The starting design is a nanobody modelled against a bacterial YqgF/RNase H-like domain-containing protein, where it lies across a helix, the neighbouring strands and a connecting loop. Structures and binding outcomes alike are computed predictions, with no measurements behind them. Residues are numbered sequentially along each chain, not by an antibody scheme.

Target sequence: MNTVPVVLAVDPGSDKIGWAVVGYDLRTYEQGIAFVSEFHRVVRRIIAERRPEVMVMGAGTAGALVLRVLADLQIDLPVRIGDEVGSTAEARRRYFADHPPTGLWRLVPLGLQIPPRPVDDYAAVIIGERYIRTNGLAMAGT

Starting nanobody: QVQLQESGGGLVQAGGSLRLSCAASGSSISGYPTGWYRQAPGKQREFVAISIESLSSTAGSVKGRFTISRDNAKNTVYLQMNSLEPEDTAVYYCNVRIGRRFYWGQGTQVTVSA

Structure prediction before any mutation:
Amino acid sequence: MNTVPVVLAVDPGSDKIGWAVVGYDLRTYEQGIAFVSEFHRVVRRIIAERRPEVMVMGAGTAGALVLRVLADLQIDLPVRIGDEVGSTAEARRRYFADHPPTGLWRLVPLGLQIPPRPVDDYAAVIIGERYIRTNGLAMAGT
Amino acid sequence: QVQLQESGGGLVQAGGSLRLSCAASGSSISGYPTGWYRQAPGKQREFVAISIESLSSTAGSVKGRFTISRDNAKNTVYLQMNSLEPEDTAVYYCNVRIGRRFYWGQGTQVTVSA
């Protein structure tokens, strides 16, 4: 059982959804990318296994698919909108921190490189961390 | 203790328009999911529209005809219904989810005549 509270962060995409379980200790416990059609299974599993305090989702227009999942399932999980400003650019930087360029690509500035896969899961991590930084300080009794 | 008060229902001819309002009291609805559902006679309650902040989604059966909106300063959610059809006849309910609790209005009747 996880003794640290966690959030389920969501970065909705047009056909794939990035998600992450981020703790109030700012650790990422799990992250992934799911097809929209399978996302309901991810949500149910995370609720059962991690018991997140809240779902924090991006406010982009692709979030309509997540809203529909919420309406259909009537899941017992509070939902809030998170800060996604610049999260795609930050997600790219985090991807390359974990996966540094190799060979001749080391000579190209990172700003000119594109990750070879979607980074929606990293964007979800960032959304979760921002939510916790804002609300974790409030929970700490300030 | 959140209370929801719906208004704007009534009788309208096919092709017409109505605007439903759902005024909330007791707590702000800003930042919480708010939605519209409907129940026709002899049928189960069905989803119509949902909104949180600027984000919204509508059921396929009403896509392009119905629009959910909100005015946080008035603590009110709206459903603009255009190109109404007899199949839209139902009691329309608004709801809001605050934390883990769902709050429902009493419903407003919409009747669309041919």

Framework residue F47 and CDR2 residues I50, I52, E53 and L55 cover a largely nonpolar target surface that includes helix residues G63, L67 and A71 and strand residues V79 and I81. In CDR1, P33 rests on target V79, while Y32 and the G31 backbone engage target R80. In CDR3, R97 and R100 both form salt bridges with target D76 and hydrogen bonds to the backbone of its loop. Each mutant is built on and compared with the baseline, the best design up to that point.

The R97L+F102H mutant, modelled with the target, appears to be a much stronger binder. In CDR3, L97 gives up the arginine's salt bridge and hydrogen bonds and only grazes target I75, L77 and V79, while G31 loses its bond to target R80. However, H102 hydrogen-bonds to the backbone of target Q74 and I75, where phenylalanine made no steady contact. A polar ring plausibly suits this exposed backbone, although the two contributions cannot be separated. This mutant becomes the baseline.

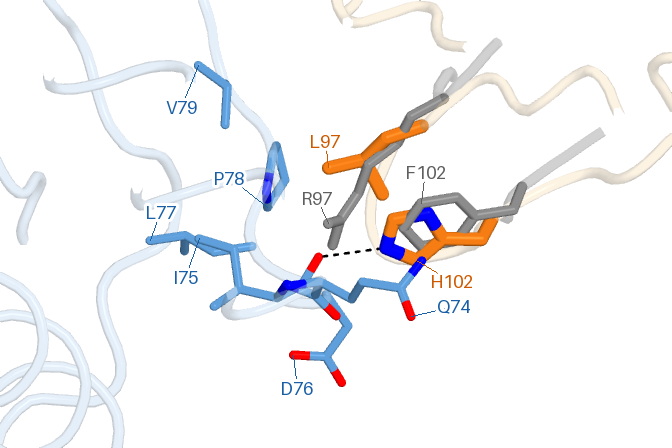
R97L+F102H is shown with target residues Q74 to V79, with old side chains in gray, new ones in orange and target residues in blue. Throughout, dashed lines are the polar contacts of just the one model drawn; the text goes by what most predictions agree on, which may be fewer bonds.

Compared with the baseline, L55F+L97F+R100K produces much looser predicted binding. No reliable bound arrangement emerges, so only the old contacts offer clues. L55 lies against target A59, G63 and L67, where a phenyl ring may be too bulky. F97 adds bulk beside the target loop, and K100 keeps the charge but not the guanidinium group of R100, which in the baseline hydrogen-bonds to the backbone of target P52.

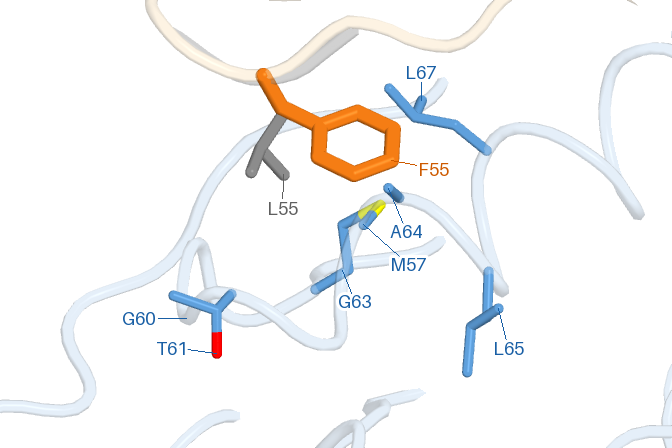
L55F is laid onto the baseline pose beside target M57, G60, G63, A64 and L67.

Once S57E+A59P+L97F is introduced, the predicted interaction weakens sharply. The model again fails to settle on a placement. Binder S57 and A59 sit in CDR2 at the edge of the target helix, both brushing R68, so a new charge and a backbone-restricting proline could disturb this region. F97 recurs, but has no clearer claim to the loss than its partners.

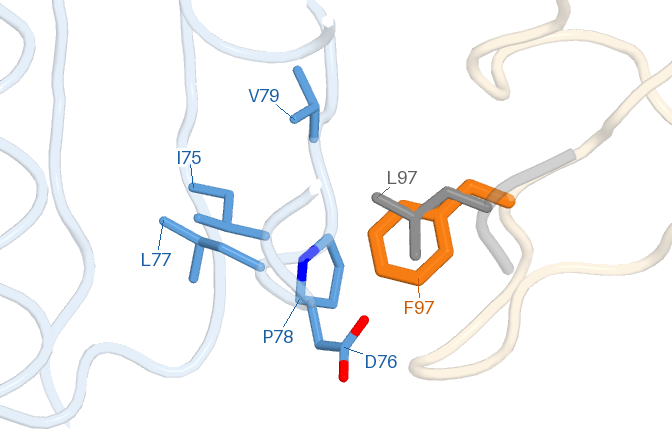
L97F is shown with target residues I75 to V79.

P33L+I52L improves predicted binding. In CDR2, L52 keeps the isoleucine's contacts with target L67, V79 and I81 and exchanges R80 for M57, so its differently branched side chain now meets only nonpolar partners. In CDR1, L33 lightly touches target L67 and V79, whereas proline packed against V79. Either leucine could account for the gain, and both are carried forward.

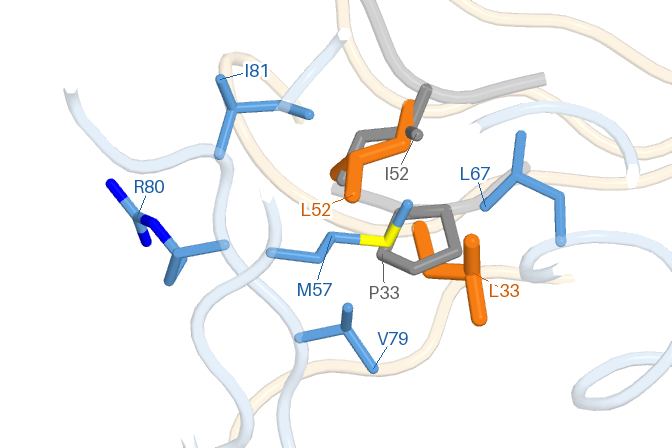
P33L+I52L is shown with target M57, L67, V79, R80 and I81.

On the modelled evidence, L52I+L55F+R100L is a large loss for binding. No dependable complex is obtained. Earlier designs accommodate I52, which makes the other mutations likelier causes. F55 again brings a ring to the shallow surface around target A59 and G63, and the L100 side chain can neither bond to the backbone of target P52 nor complement the charge of D76.

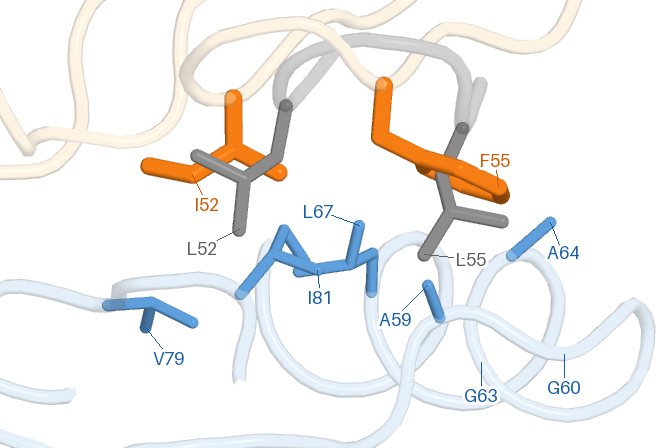
L52I+L55F is shown with target A59, G60, G63, A64, L67, V79 and I81.

In the modelled complex, the G31K+Y32A+L55I mutant is seemingly a stronger binder. The mutated positions explain little: K31, like glycine, only skims target V79 and R80, A32 drops a marginal contact with R80, and I55 keeps the leucine's partners, target A59, G63, L67 and I81. The new contacts lie elsewhere. L33 packs against target L70, and framework Y37 hydrogen-bonds to target Q74 and the A71 backbone, suggesting a small adjustment in how the nanobody sits. All three mutations enter the baseline.

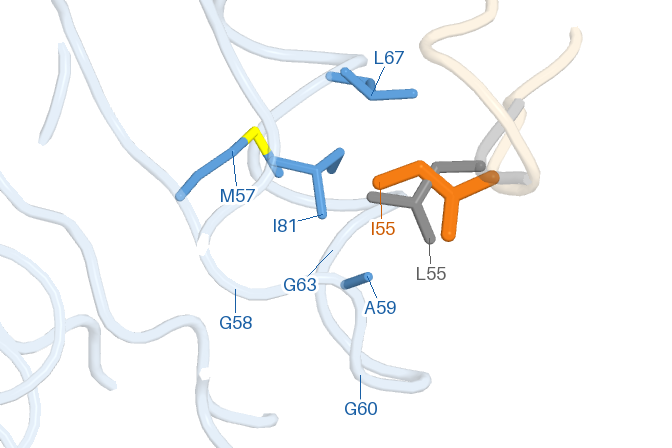
L55I is shown with target M57 to G60, G63, L67 and I81.

Relative to the baseline, L33Q+E53P gives far looser computed binding. The binder has no well-defined position on the target. Q33 puts a polar amide where leucine meets target L70, a presumably poor trade on a nonpolar surface. P53 removes the glutamate that lies against target I81 and constrains the CDR2 backbone next to L52.

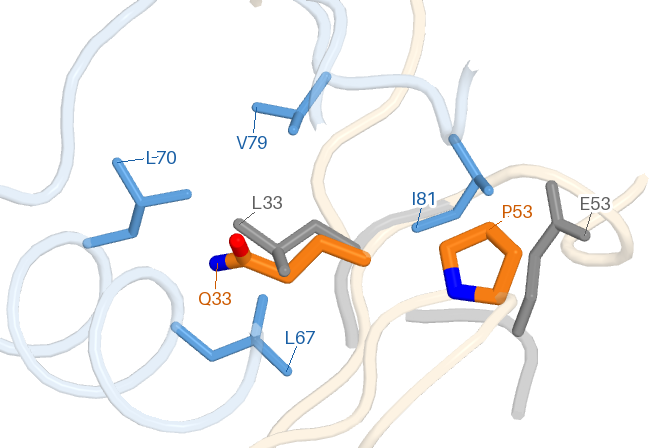
L33Q+E53P is overlaid on the baseline pose with target L67, L70, V79 and I81.

With S56K+L97I+G99S in place, the modelled interaction weakens greatly. K56 stays at the fringe of target A64 and L67. I97 packs against target D76 instead of grazing the nonpolar loop residues, and S99 loses the glycine's light touch on L77 and P78. I55 and H102 gain contacts, but L52 leaves target M57, S57 leaves A64, and Y37 loses its bond to the A71 backbone. A changed CDR3 shape may be shifting the wider interface.

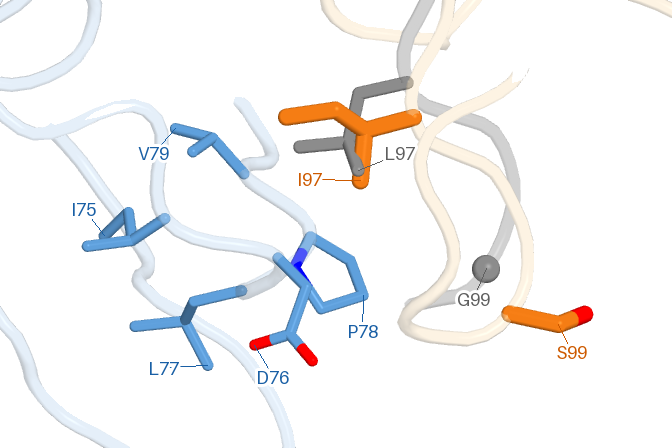
L97I+G99S is shown with target residues I75 to V79.

N95F+L97F is predicted to weaken binding severely. No convincing docked structure results. In the baseline, N95 just reaches target Q74 and L97 lightly contacts I75, L77, P78 and V79, so two rings here may crowd the loop that H102 binds. F97 has now accompanied a large loss with three different sets of partners, which casts suspicion on it without isolating it.

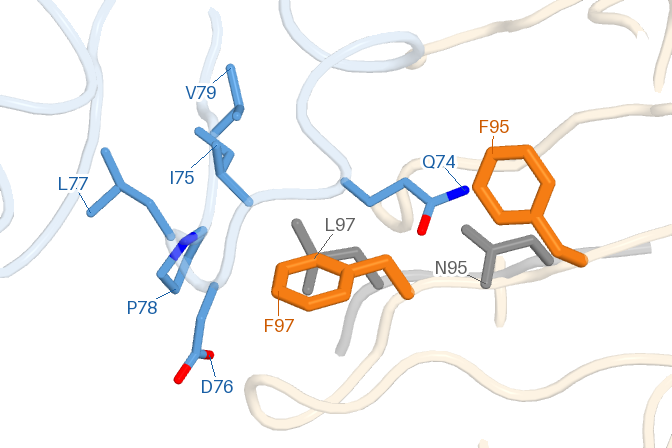
N95F+L97F is shown with target residues Q74 to V79.

By the prediction, I55L+S56Q makes little difference to binding. L55 retains target A59, G63 and L67 but loses I81, Q56 is as peripheral as serine, and S57 slips off target A64. Position 55 seems to accept either aliphatic isomer, which cautions against crediting the earlier gain to L55I alone. The baseline is kept.

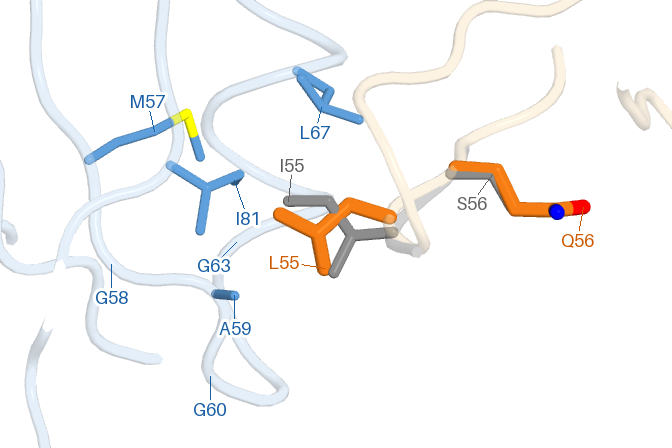
I55L+S56Q is shown with target M57 to G60, G63, L67 and I81.

Modelled against the target, the K31R+G99V+R100G mutant appears to be a weaker binder. R31 brings its positive charge close to target R80, which lysine only skimmed, and may be repelled. G100 forfeits the hydrogen bond to target P52 and the packing against D76, while V99 merely brushes target P78. Both the repulsion and the lost arginine contacts are plausible causes.

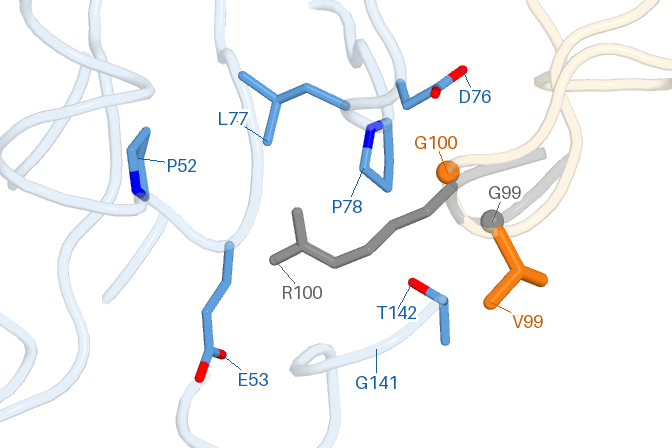
G99V+R100G is shown with target P52, E53, D76, L77 and P78.

Set against the baseline, S57A+R100H yields roughly equivalent predicted binding. H100 hydrogen-bonds to the backbone of target D76 in place of P52 and packs against P78, so a different polar side chain can apparently serve here. A57 keeps target A64 and adds R68, and Y37 gains packing against target Q74. These extra contacts bring no evident benefit, and neither mutation is retained.

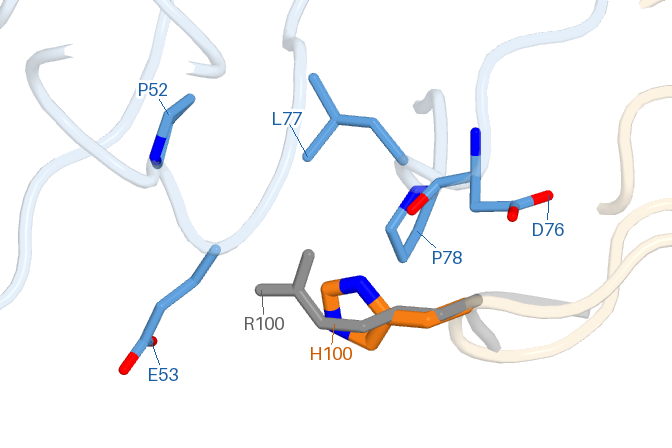
R100H is shown with target P52, E53, D76, L77 and P78.

On introduction of L33N+S56D, the computed interaction becomes much weaker. The complex cannot be modelled with confidence. N33, like Q33 before it, replaces the leucine on target L70 with an amide, consistent with a preference for a nonpolar residue. D56 also places a short, charged side chain near target A64 and L67 and may share the responsibility.

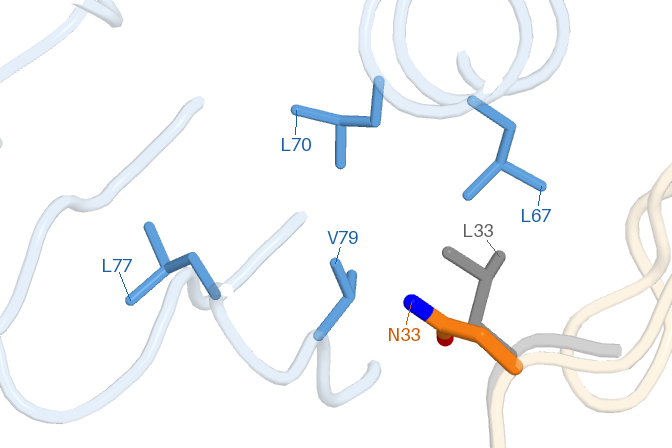
L33N is shown with target L67, L70, L77 and V79.

E53W+I55L+S56G greatly weakens predicted binding. W53 contacts target I81 just as glutamate does, gaining no partner for its size. L55 holds only target A59 and G63, G56 remains marginal, and Y37 loses its bond to the target A71 backbone. Since L55 is tolerated in other designs, the bulky tryptophan or the flexible glycine may be displacing CDR2.

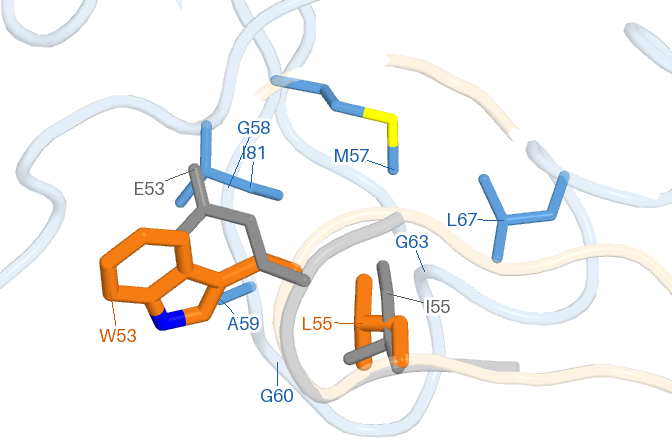
E53W+I55L is shown with target M57 to G60, G63, L67 and I81.

As modelled, S51P+L52F amounts to a heavy loss for binding. No trustworthy binding geometry is found. L52 fits among target M57, L67, V79 and I81, where a rigid ring may lack room. S51 hardly contacts target L67, but proline there could distort the backbone that positions both I50 and residue 52.

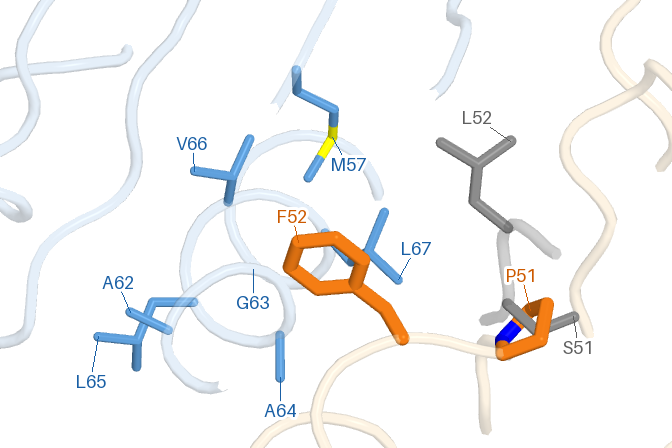
S51P+L52F is superimposed on the baseline pose with target M57 and A62 to L67.

The L52I+I55V+S56E mutant, in its modelled complex, seems much the same as a binder. I52 trades target M57 for R80 while keeping L67, V79 and I81. The smaller V55 loses target I81 but holds A59, G63 and L67, and E56 stays peripheral. Modest aliphatic exchanges thus appear tolerated at 52 and 55, as does a negative charge at 56. The baseline is unchanged.

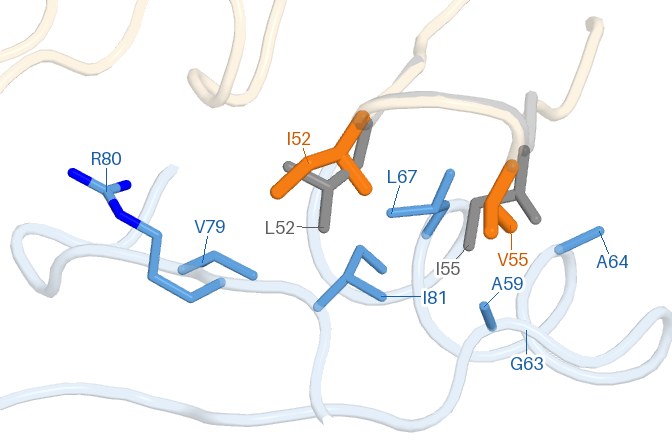
L52I+I55V is shown with target A59, G63, A64, L67, V79, R80 and I81.

The best design overall carries G31K+Y32A+P33L+I52L+L55I+R97L+F102H. It has a confidently modelled interface and is predicted to bind much more strongly than the starting nanobody.

Final nanobody: QVQLQESGGGLVQAGGSLRLSCAASGSSISKALTGWYRQAPGKQREFVAISLESISSTAGSVKGRFTISRDNAKNTVYLQMNSLEPEDTAVYYCNVLIGRRHYWGQGTQVTVSA

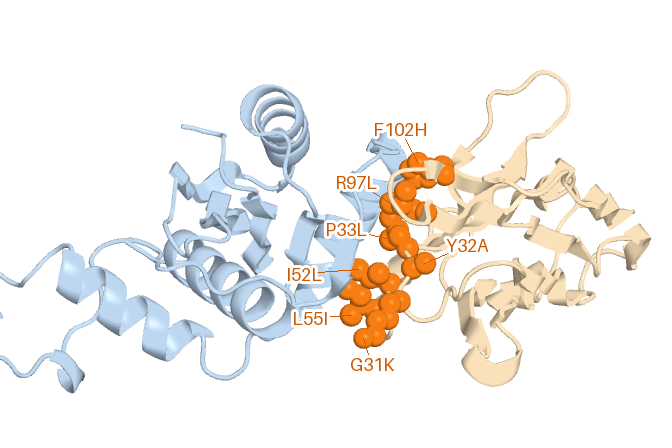
The whole final complex is shown with the target in pale blue, the binder in pale orange and the side chains that differ from the start as orange spheres.

For this target, the predictions favor a nonpolar core with a hydrogen-bonding edge. Binder F47 and I50 cover the target helix around L67 and A71. Leucine or isoleucine at 52 and leucine, isoleucine or valine at 55 suit the adjoining surface from target A59 and G63 to V79 and I81, while leucine at 33 reaches target L70. Around the target loop, the favored residues are Y37 and H102, bonding to Q74 and nearby backbone, framework W104 packing against Q74, and arginine or histidine at 100 beside D76. Leucine is the best-supported choice at 97, where the original salt bridge appears dispensable.

The predictions disfavor aromatic residues at binder positions 52, 53, 55, 95 and 97, amides at 33, prolines at 51, 53 and 59, glycine at 100, and arginine at 31 near target R80. Because every mutant combines several changes, these preferences are inferences from groups of mutations and not isolated effects.